The target, an archaeal 16S rRNA aminocarboxypropyltransferase: MKKQIDKDYHLHIFHAKQCDPKKCTGKKMARFELARIFDKVQKIPRGSILLDPMAKQALSPADKHEQNITVLDCSWETVEEVFPHLMRLHLQHRALPYLVATNPVNFGRPFKLTSVEAFAAALYILGNKKQAEKILSKFNWGHVFLDMNKEPLEDYSKAKDSNEIIKIQSEYM

The starting design, a 71-residue minibinder: QSEAIKKYEELMELIEELMKKTTDEDVYYPLTDVFEFLASEFEKLSKKGDDDRAMRMLKAVPKFLRIFLND

This is the structural model for those sequences.
Amino acid sequence: MKKQIDKDYHLHIFHAKQCDPKKCTGKKMARFELARIFDKVQKIPRGSILLDPMAKQALSPADKHEQNITVLDCSWETVEEVFPHLMRLHLQHRALPYLVATNPVNFGRPFKLTSVEAFAAALYILGNKKQAEKILSKFNWGHVFLDMNKEPLEDYSKAKDSNEIIKIQSEYM
Amino acid sequence: QSEAIKKYEELMELIEELMKKTTDEDVYYPLTDVFEFLASEFEKLSKKGDDDRAMRMLKAVPKFLRIFLND
């Protein structure tokens, strides 16, 4: 029996510099008040989940009680520059498991999710499927992400912890 | 699988035709990404006998293509 999360997660975007409007989903999310966007690392909520592709721990339903989720919407070079500051914020670093991007820039590429896809995946795994659908609804291609990744997202959302997420993802890779 | 194979072949032919018609590299290379993704994933899903995922993928890709090509 699935337990539905009634309360929306708080979505935060660390955004560095300008982005190509076709590639940057974070600014659109902020315009629709779906996420908070900022260019100062200090504005990231203390203890937030940070979606970090370099993290050793995968995001899992065990993380469901942290209401803040942060993404880094910037280049790899910028991530390296700010990484020491990020470590001082005591964030909960989590990698998203294997999922396939369906945004126009990286269609078909594993792990190459744009910001709205990363948030939607996180929300789905943490049990708030309604919020995942809501944020994706602002993008005409957004429903393709859930259609393409339905089975892995459902399996990930039922996992107990990071270790189970890692086992599940190997079945899809 | 018979229905899935037919849809797969039709979709791959469509993508190849679209790649031939475009002179825009910003359209061509994403189409090659779609083509390579479909070839790899359909083979994987067919070997697993996962018809539901295969059909879902084959229905999702045309939706993406219509959106991508109109933007």

The binder's second and third helices face a site formed by the target's loop residues from Tyr98 to Arg109, a mostly helical stretch from Asn140 to Pro152, and the chain's end, Glu171 to Met173. Replacements are always in the binder, and any residue numbered above 71 is the target's. Every structure and binding outcome here is computed; none has been measured.

Problem 1. Binder Lys63, in helix 3, forms a salt bridge with target Asp147. If we introduce p.Lys63Tyr, should we expect the binder to improve?

Solution. No, expect a decline; the starting design remains the running best. The variant cannot be placed reliably on the target, so its contacts offer no explanation. Either the lost charge or the bulky ring could be responsible.

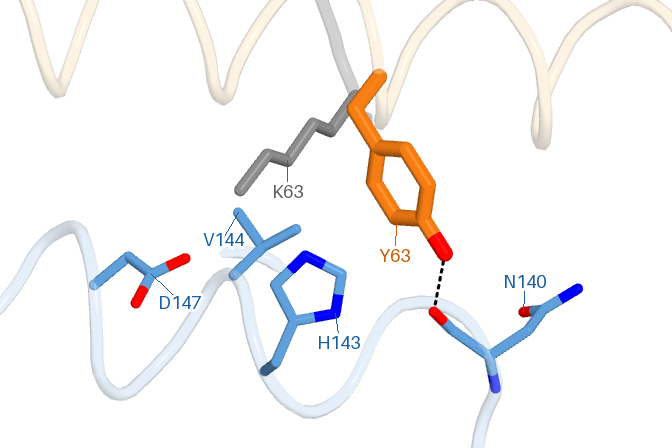
Replacement p.Lys63Tyr beside target Asn140, His143, Val144 and Asp147, with the old side chain gray, the new one orange and target residues blue. In every panel, a dashed line is a polar contact in that particular model; the description keeps to bonds found in a majority of the models.

Problem 2. Binder Arg56, in helix 3, lies against target Lys150 and Glu151, forming a salt bridge with the latter. Would p.Arg56Thr strengthen the binder's grip?

Solution. Yes, predicted binding strengthens greatly, and this becomes the running best. Thr56 hydrogen-bonds to Glu151 and rests against both it and Met148. Elsewhere, binder Arg53 gains a hydrogen bond to the Met148 backbone, Ala60 meets Met148, and Phe68 meets Pro104. A short, neutral side chain probably relieves repulsion from Lys150 and lets the helix settle closer.

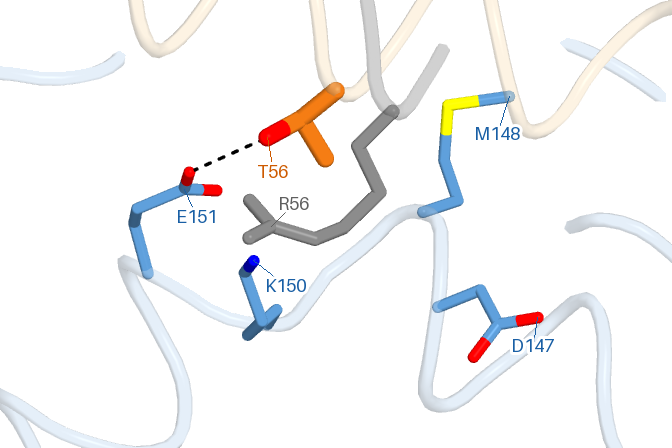
Replacement p.Arg56Thr with target Asp147, Met148, Lys150 and Glu151.

Problem 3. In helix 2, binder Val34 touches target Phe107, while Phe37 lies against Val100, Phe107, Gly108 and Met148. Thr56 contacts Met148 and Glu151. In what direction, if any, would p.Val34Ile, p.Phe37Tyr and p.Thr56Lys move binding?

Solution. Sharply downward in the prediction, so none is kept. No dependable arrangement of the complex emerges. Lysine may restore the repulsion from Lys150, and the larger helix 2 residues may fit poorly, but these effects cannot be separated.

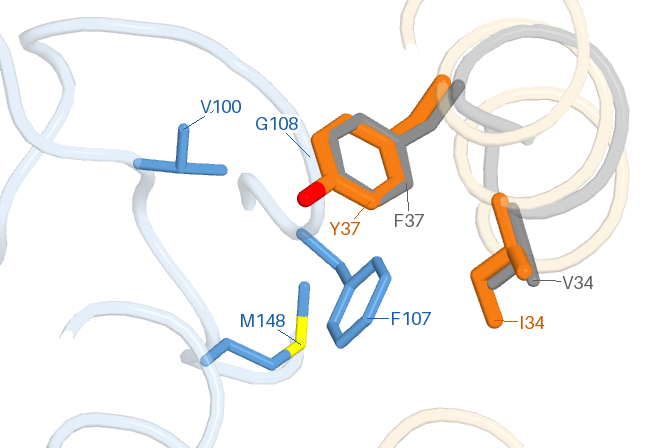
Replacements p.Val34Ile and p.Phe37Tyr with target Val100, Phe107, Gly108 and Met148.

Problem 4. Binder Val34 and Phe37 share target Phe107, and the terminal Asp71 hydrogen-bonds to Asn140. In the model, do p.Val34Ile, p.Phe37Tyr and p.Asp71Leu tighten or loosen the complex?

Solution. They loosen the modelled complex greatly and are dropped. Ile34 still touches Phe107, but Tyr37 loses that ring while keeping its other partners. Leu71 makes no lasting contact, although binder Phe64 gains Trp141. The pair shared with the previous trial is suspect, perhaps because a hydroxyl suits this nonpolar patch poorly, but the lost Asn140 bond may also matter.

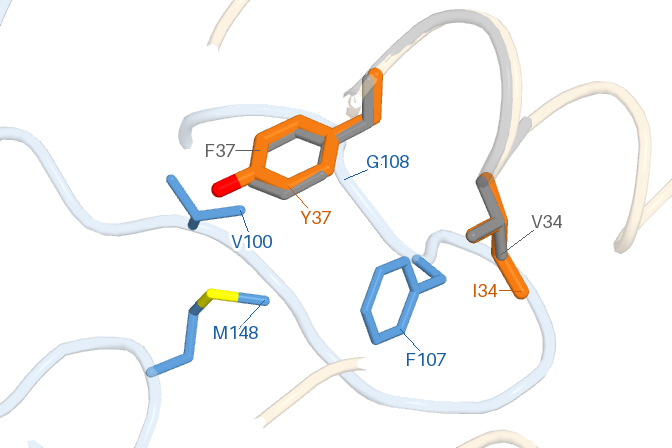
Replacements p.Val34Ile and p.Phe37Tyr beside target Val100, Phe107, Gly108 and Met148.

Problem 5. Binder Asp33, in helix 2, forms a salt bridge with target Arg109, Lys63 forms another with Asp147, and Phe68, in helix 3, touches Pro104. If you try p.Asp33Asn, p.Lys63Glu and p.Phe68Leu, what outcome do you anticipate?

Solution. A predicted improvement, and all three enter the running best. Asn33 lies against Phe107, Glu63 rests on His143 and hydrogen-bonds to it, and Leu68 has no stable partner. No replacement can take sole credit, but the new contacts apparently outweigh the two salt bridges, which often contribute little when exposed to water.

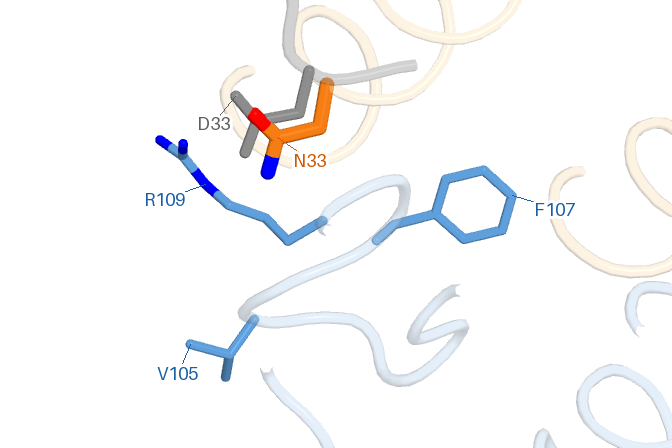
Replacement p.Asp33Asn with target Val105, Phe107 and Arg109.

Problem 6. Binder Glu41, in helix 2, grazes target Tyr98; Met57, in helix 3, rests on Met148; and Asp71 bonds to Asn140. Do p.Glu41Arg, p.Met57Gln and p.Asp71Glu make this a weaker binder?

Solution. Yes, it is predicted to be much weaker, and the running best stands. Arg41 and Glu71 hold no consistent contacts, and Gln57 only brushes Met148. Binder Lys48 loses its hydrogen bond to the Glu171 backbone, while Arg53 loses its Met148 bond and its Glu151 salt bridge. A polar amide beside Met148 may unsettle this region, though any of the three could contribute.

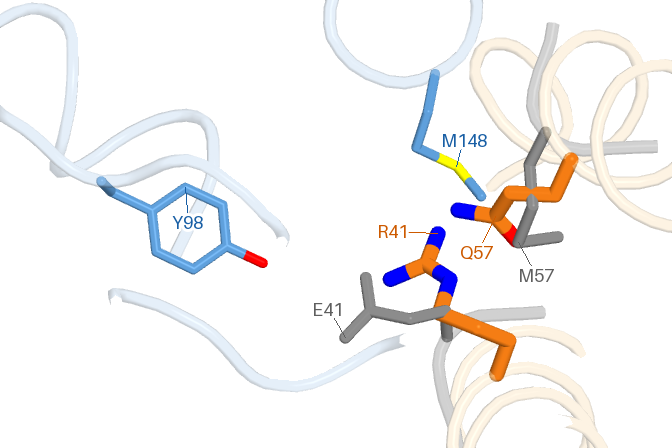
Replacements p.Met57Gln and p.Glu41Arg with target Tyr98 and Met148.

Problem 7. Binder Asp26, in helix 2, has no regular target partner, and Glu41 lightly touches Tyr98. If we introduce p.Asp26Lys and p.Glu41Lys, should we expect improvement?

Solution. No, expect a decline; neither is carried forward. Lys41 gains a hydrogen bond to Tyr98, but Lys26 sits near the target's Lys22. Repulsion between those positive charges plausibly costs more than the bond returns.

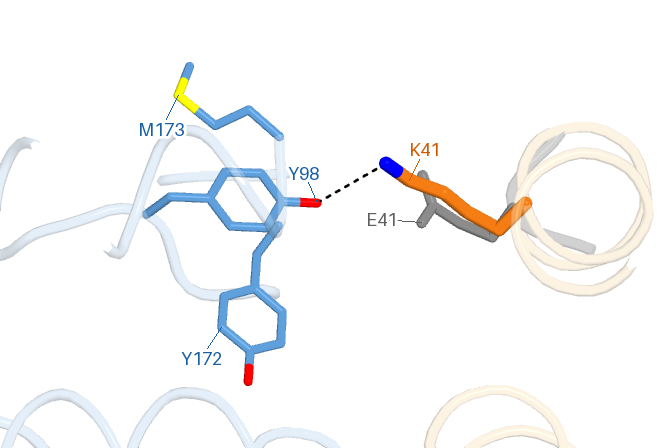
Replacement p.Glu41Lys with target Tyr98, Tyr172 and Met173.

Problem 8. Binder Lys44, in helix 2, hydrogen-bonds to the target's Tyr172 backbone and touches Met173. Asp52, in helix 3, just reaches Glu151. Would p.Lys44Arg and p.Asp52Lys strengthen the grip?

Solution. Yes, computed binding strengthens, and both join the running best. Arg44 bonds to the backbones of Tyr172 and Met173, and Lys52 lies against Glu151. Arginine's branched tip can donate hydrogen bonds to neighboring acceptors, while lysine removes a negative charge beside a glutamate. Either could explain the gain.

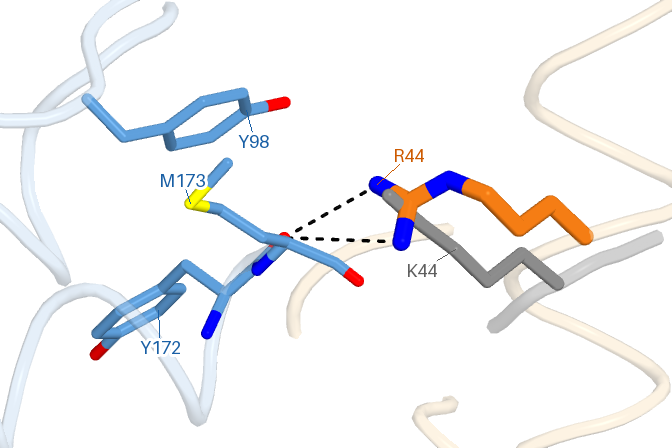
Replacement p.Lys44Arg with target Tyr98, Tyr172 and Met173.

Problem 9. Binder Tyr29, in helix 2, and Leu65, in helix 3, make no persistent target contact. In what direction, if any, would p.Tyr29His and p.Leu65Ile move binding?

Solution. Neither way; predicted binding stays about level, and the running best is unchanged. The new residues do not engage the target either, which probably explains the result.

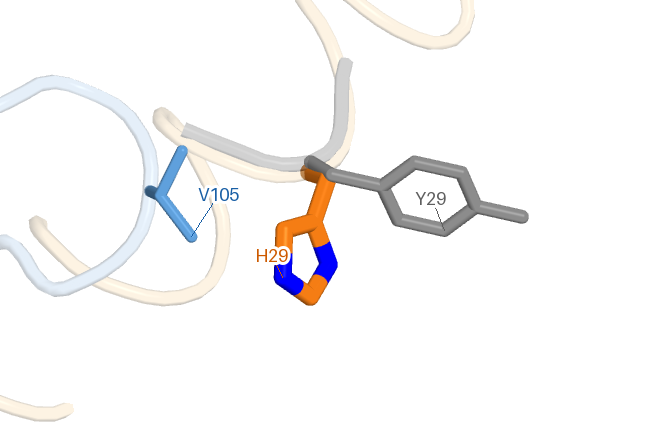
Replacement p.Tyr29His with target Val105.

Problem 10. Binder Tyr29 has no settled partner on the target. Does p.Tyr29His alone tighten or loosen the complex?

Solution. Neither; the modelled complex is about as tight as before, and tyrosine stays. His29 skims Val105, apparently too lightly to matter.

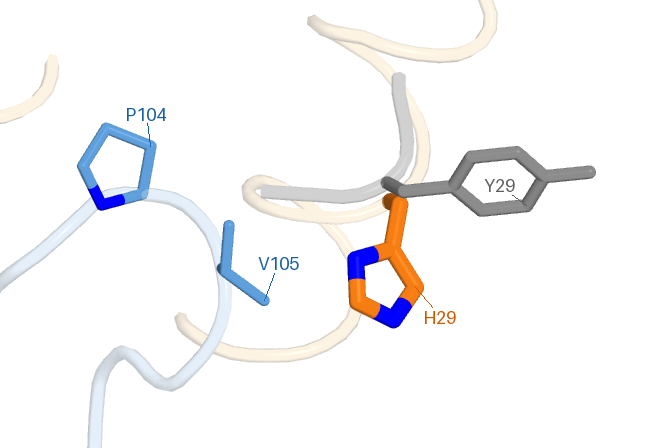
Replacement p.Tyr29His with target Pro104 and Val105.

Problem 11. Binder Phe37 covers target Val100, Phe107, Gly108 and Met148, and Glu63 bonds to His143. If you try p.Phe37Met and p.Glu63Ala, what do you anticipate?

Solution. A large predicted decline, so both are discarded. Met37 keeps Phe107 and Gly108 but loses Val100 and Met148. Ala63 only grazes His143 and Val144, and binder Arg53 no longer rests against Glu151. A flexible chain probably cannot span the patch as the broad ring does, though losing the His143 bond may share the blame.

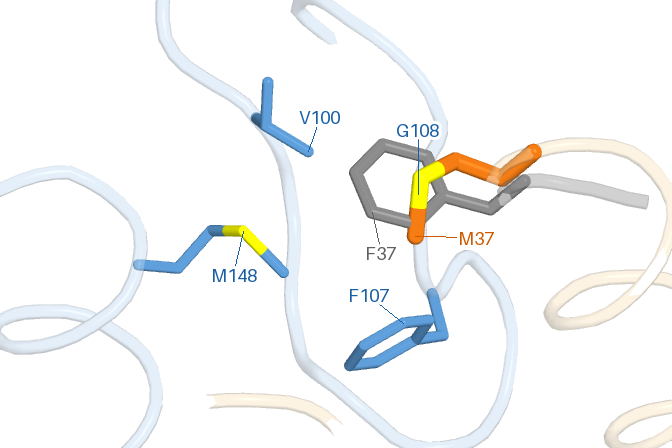
Replacement p.Phe37Met with target Val100, Phe107, Gly108 and Met148.

Problem 12. Binder Val61, in helix 3, touches target Phe107, while Tyr29 lacks a firm contact. Do p.Tyr29His and p.Val61Thr make this a weaker binder?

Solution. No, predicted binding is essentially unchanged, and neither is adopted. His29 remains unengaged, Thr61 brushes Phe107 and Met148, and binder Ala60 gains contact with Asp147. Threonine's resemblance to valine in shape may explain the tolerance.

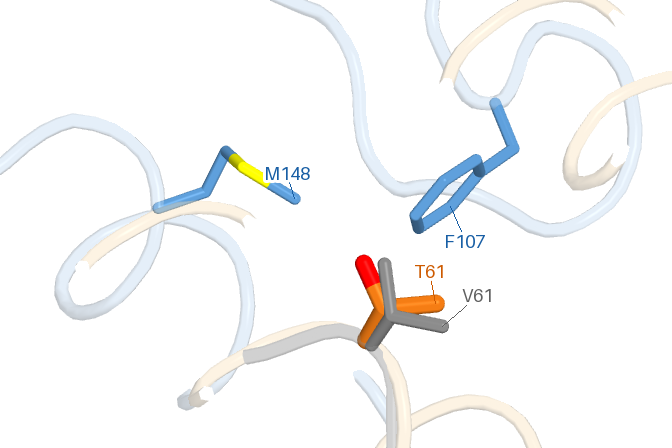
Replacement p.Val61Thr with target Phe107 and Met148.

Problem 13. In the running best, Met57 only grazes target Met148, and Tyr29 and Lys47, in helix 2, have no regular partners. Should we expect p.Tyr29His, p.Lys47Glu and p.Met57Ile to improve the binder?

Solution. No, expect no meaningful change; the running best holds. Ile57 sits more fully against Met148, His29 skims Val105 and Arg109, and Glu47 finds no partner. Packing is lost between binder Arg53 and Glu151 and between binder Phe64 and Val144, so gains and losses may cancel.

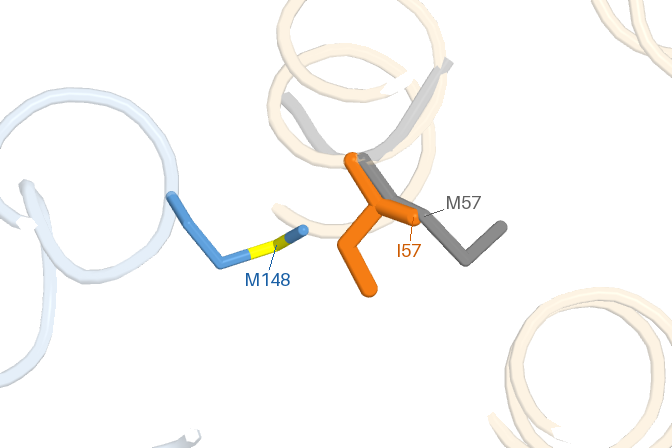
Replacement p.Met57Ile with target Met148.

Problem 14. Binder Asn33 now hydrogen-bonds to the target's Val105 backbone as well as touching Phe107. Arg44 bonds to the backbones of Tyr172 and Met173. Would p.Asn33Tyr and p.Arg44Leu strengthen the grip?

Solution. No, the predicted grip weakens, and both are set aside. Tyr33 lies against Val105 and Phe107 without the hydrogen bond, Leu44 loses hold of the target, and binder Arg53 stops packing against Glu151. The missing backbone bonds are the likely cost, though each position's share is unknown.

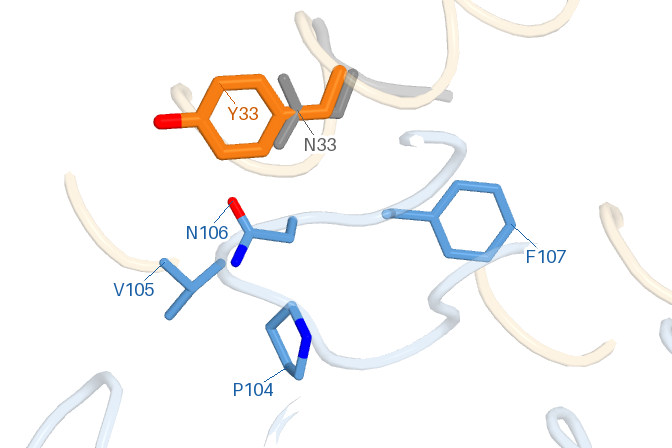
Replacement p.Asn33Tyr with target Pro104, Val105, Asn106 and Phe107.

Problem 15. Binder Met12, in helix 1, has no stable target contact, Glu41 brushes Tyr98, and Lys48, in helix 2, bonds to the Glu171 backbone. In what direction, if any, would p.Met12Ile, p.Glu41Ser and p.Lys48Arg move binding?

Solution. Downward in the prediction, so none is retained. Ile12 and Ser41 make no lasting contacts. Arg48 bonds to the backbones of Glu171 and Met173, and binder Asn33 gains a bond to Arg109, but Arg44 loses both backbone bonds and Phe37 loses Val100. The two binder arginines may compete for the end of the target chain.

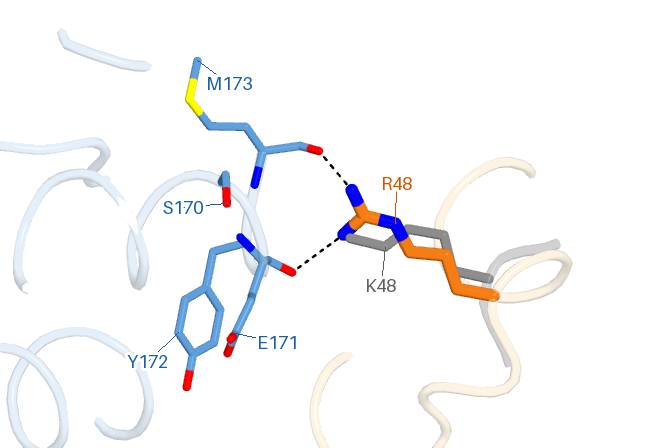
Replacement p.Lys48Arg with target Ser170, Glu171, Tyr172 and Met173.

Problem 16. Binder Met57 makes only glancing contact with target Met148. Does p.Met57Ile alone tighten or loosen the complex?

Solution. Neither; modelled binding stays roughly where it is, and methionine remains. Ile57 nestles against Met148 and binder Arg44 gains packing with Met173, while Arg53 loses its packing with Glu151. Either nonpolar side chain seems adequate here.

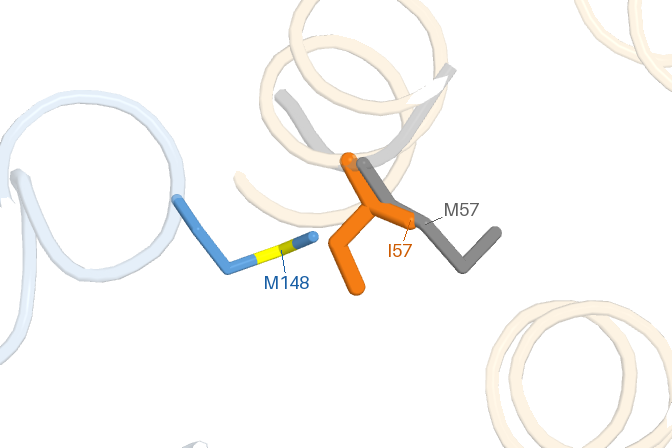
Replacement p.Met57Ile beside target Met148.

The overall best comes from trial 8 and carries p.Asp33Asn, p.Lys44Arg, p.Asp52Lys, p.Arg56Thr, p.Lys63Glu and p.Phe68Leu. It is predicted to bind far better than the start, with a confidently modelled interface.

Its sequence: QSEAIKKYEELMELIEELMKKTTDEDVYYPLTNVFEFLASEFERLSKKGDDKRAMTMLKAVPEFLRILLND

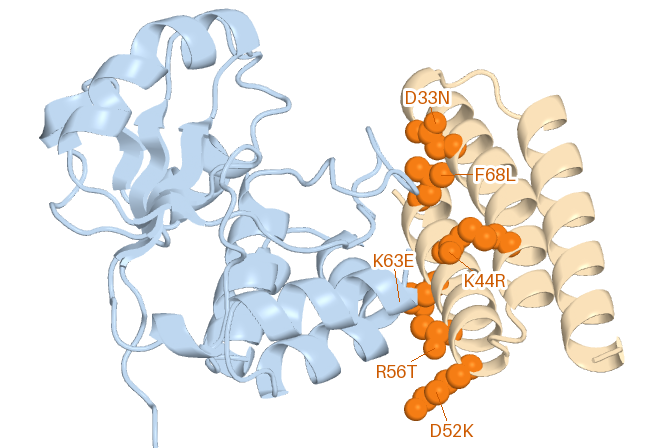
The whole final complex, with the target pale blue, the binder pale orange and side chains that differ from the start as orange spheres.

The predictions favor a nonpolar center over target Phe107 and Met148, supplied by binder Phe37 with Val34, Ala60, Val61 and Phe64, while Ile67 extends the packing to Trp141. Every trial that replaces Phe37 fares much worse, although none changes it alone. The clearest single lesson is at position 56, where small, neutral threonine suits the surface around target Lys150 and Glu151 far better than arginine.

Around that center, the predictions favor polar side chains that hydrogen-bond to the target: Asn33 to the Val105 backbone, Arg44 and Lys48 to the backbone at the chain's end, Glu63 to His143, and Asp71 to Asn140. Positive Lys52 and Arg53 complement target Glu151. Much of this support comes from combined replacements. Positions 29, 47 and 65 tolerate the changes tried, as do 57 with isoleucine and 61 with threonine. The computed results argue against tyrosine at 63 and, less directly, against positive charge close to target Lys150 or Lys22, a polar residue at 57, and any change that costs Arg44 its backbone bonds.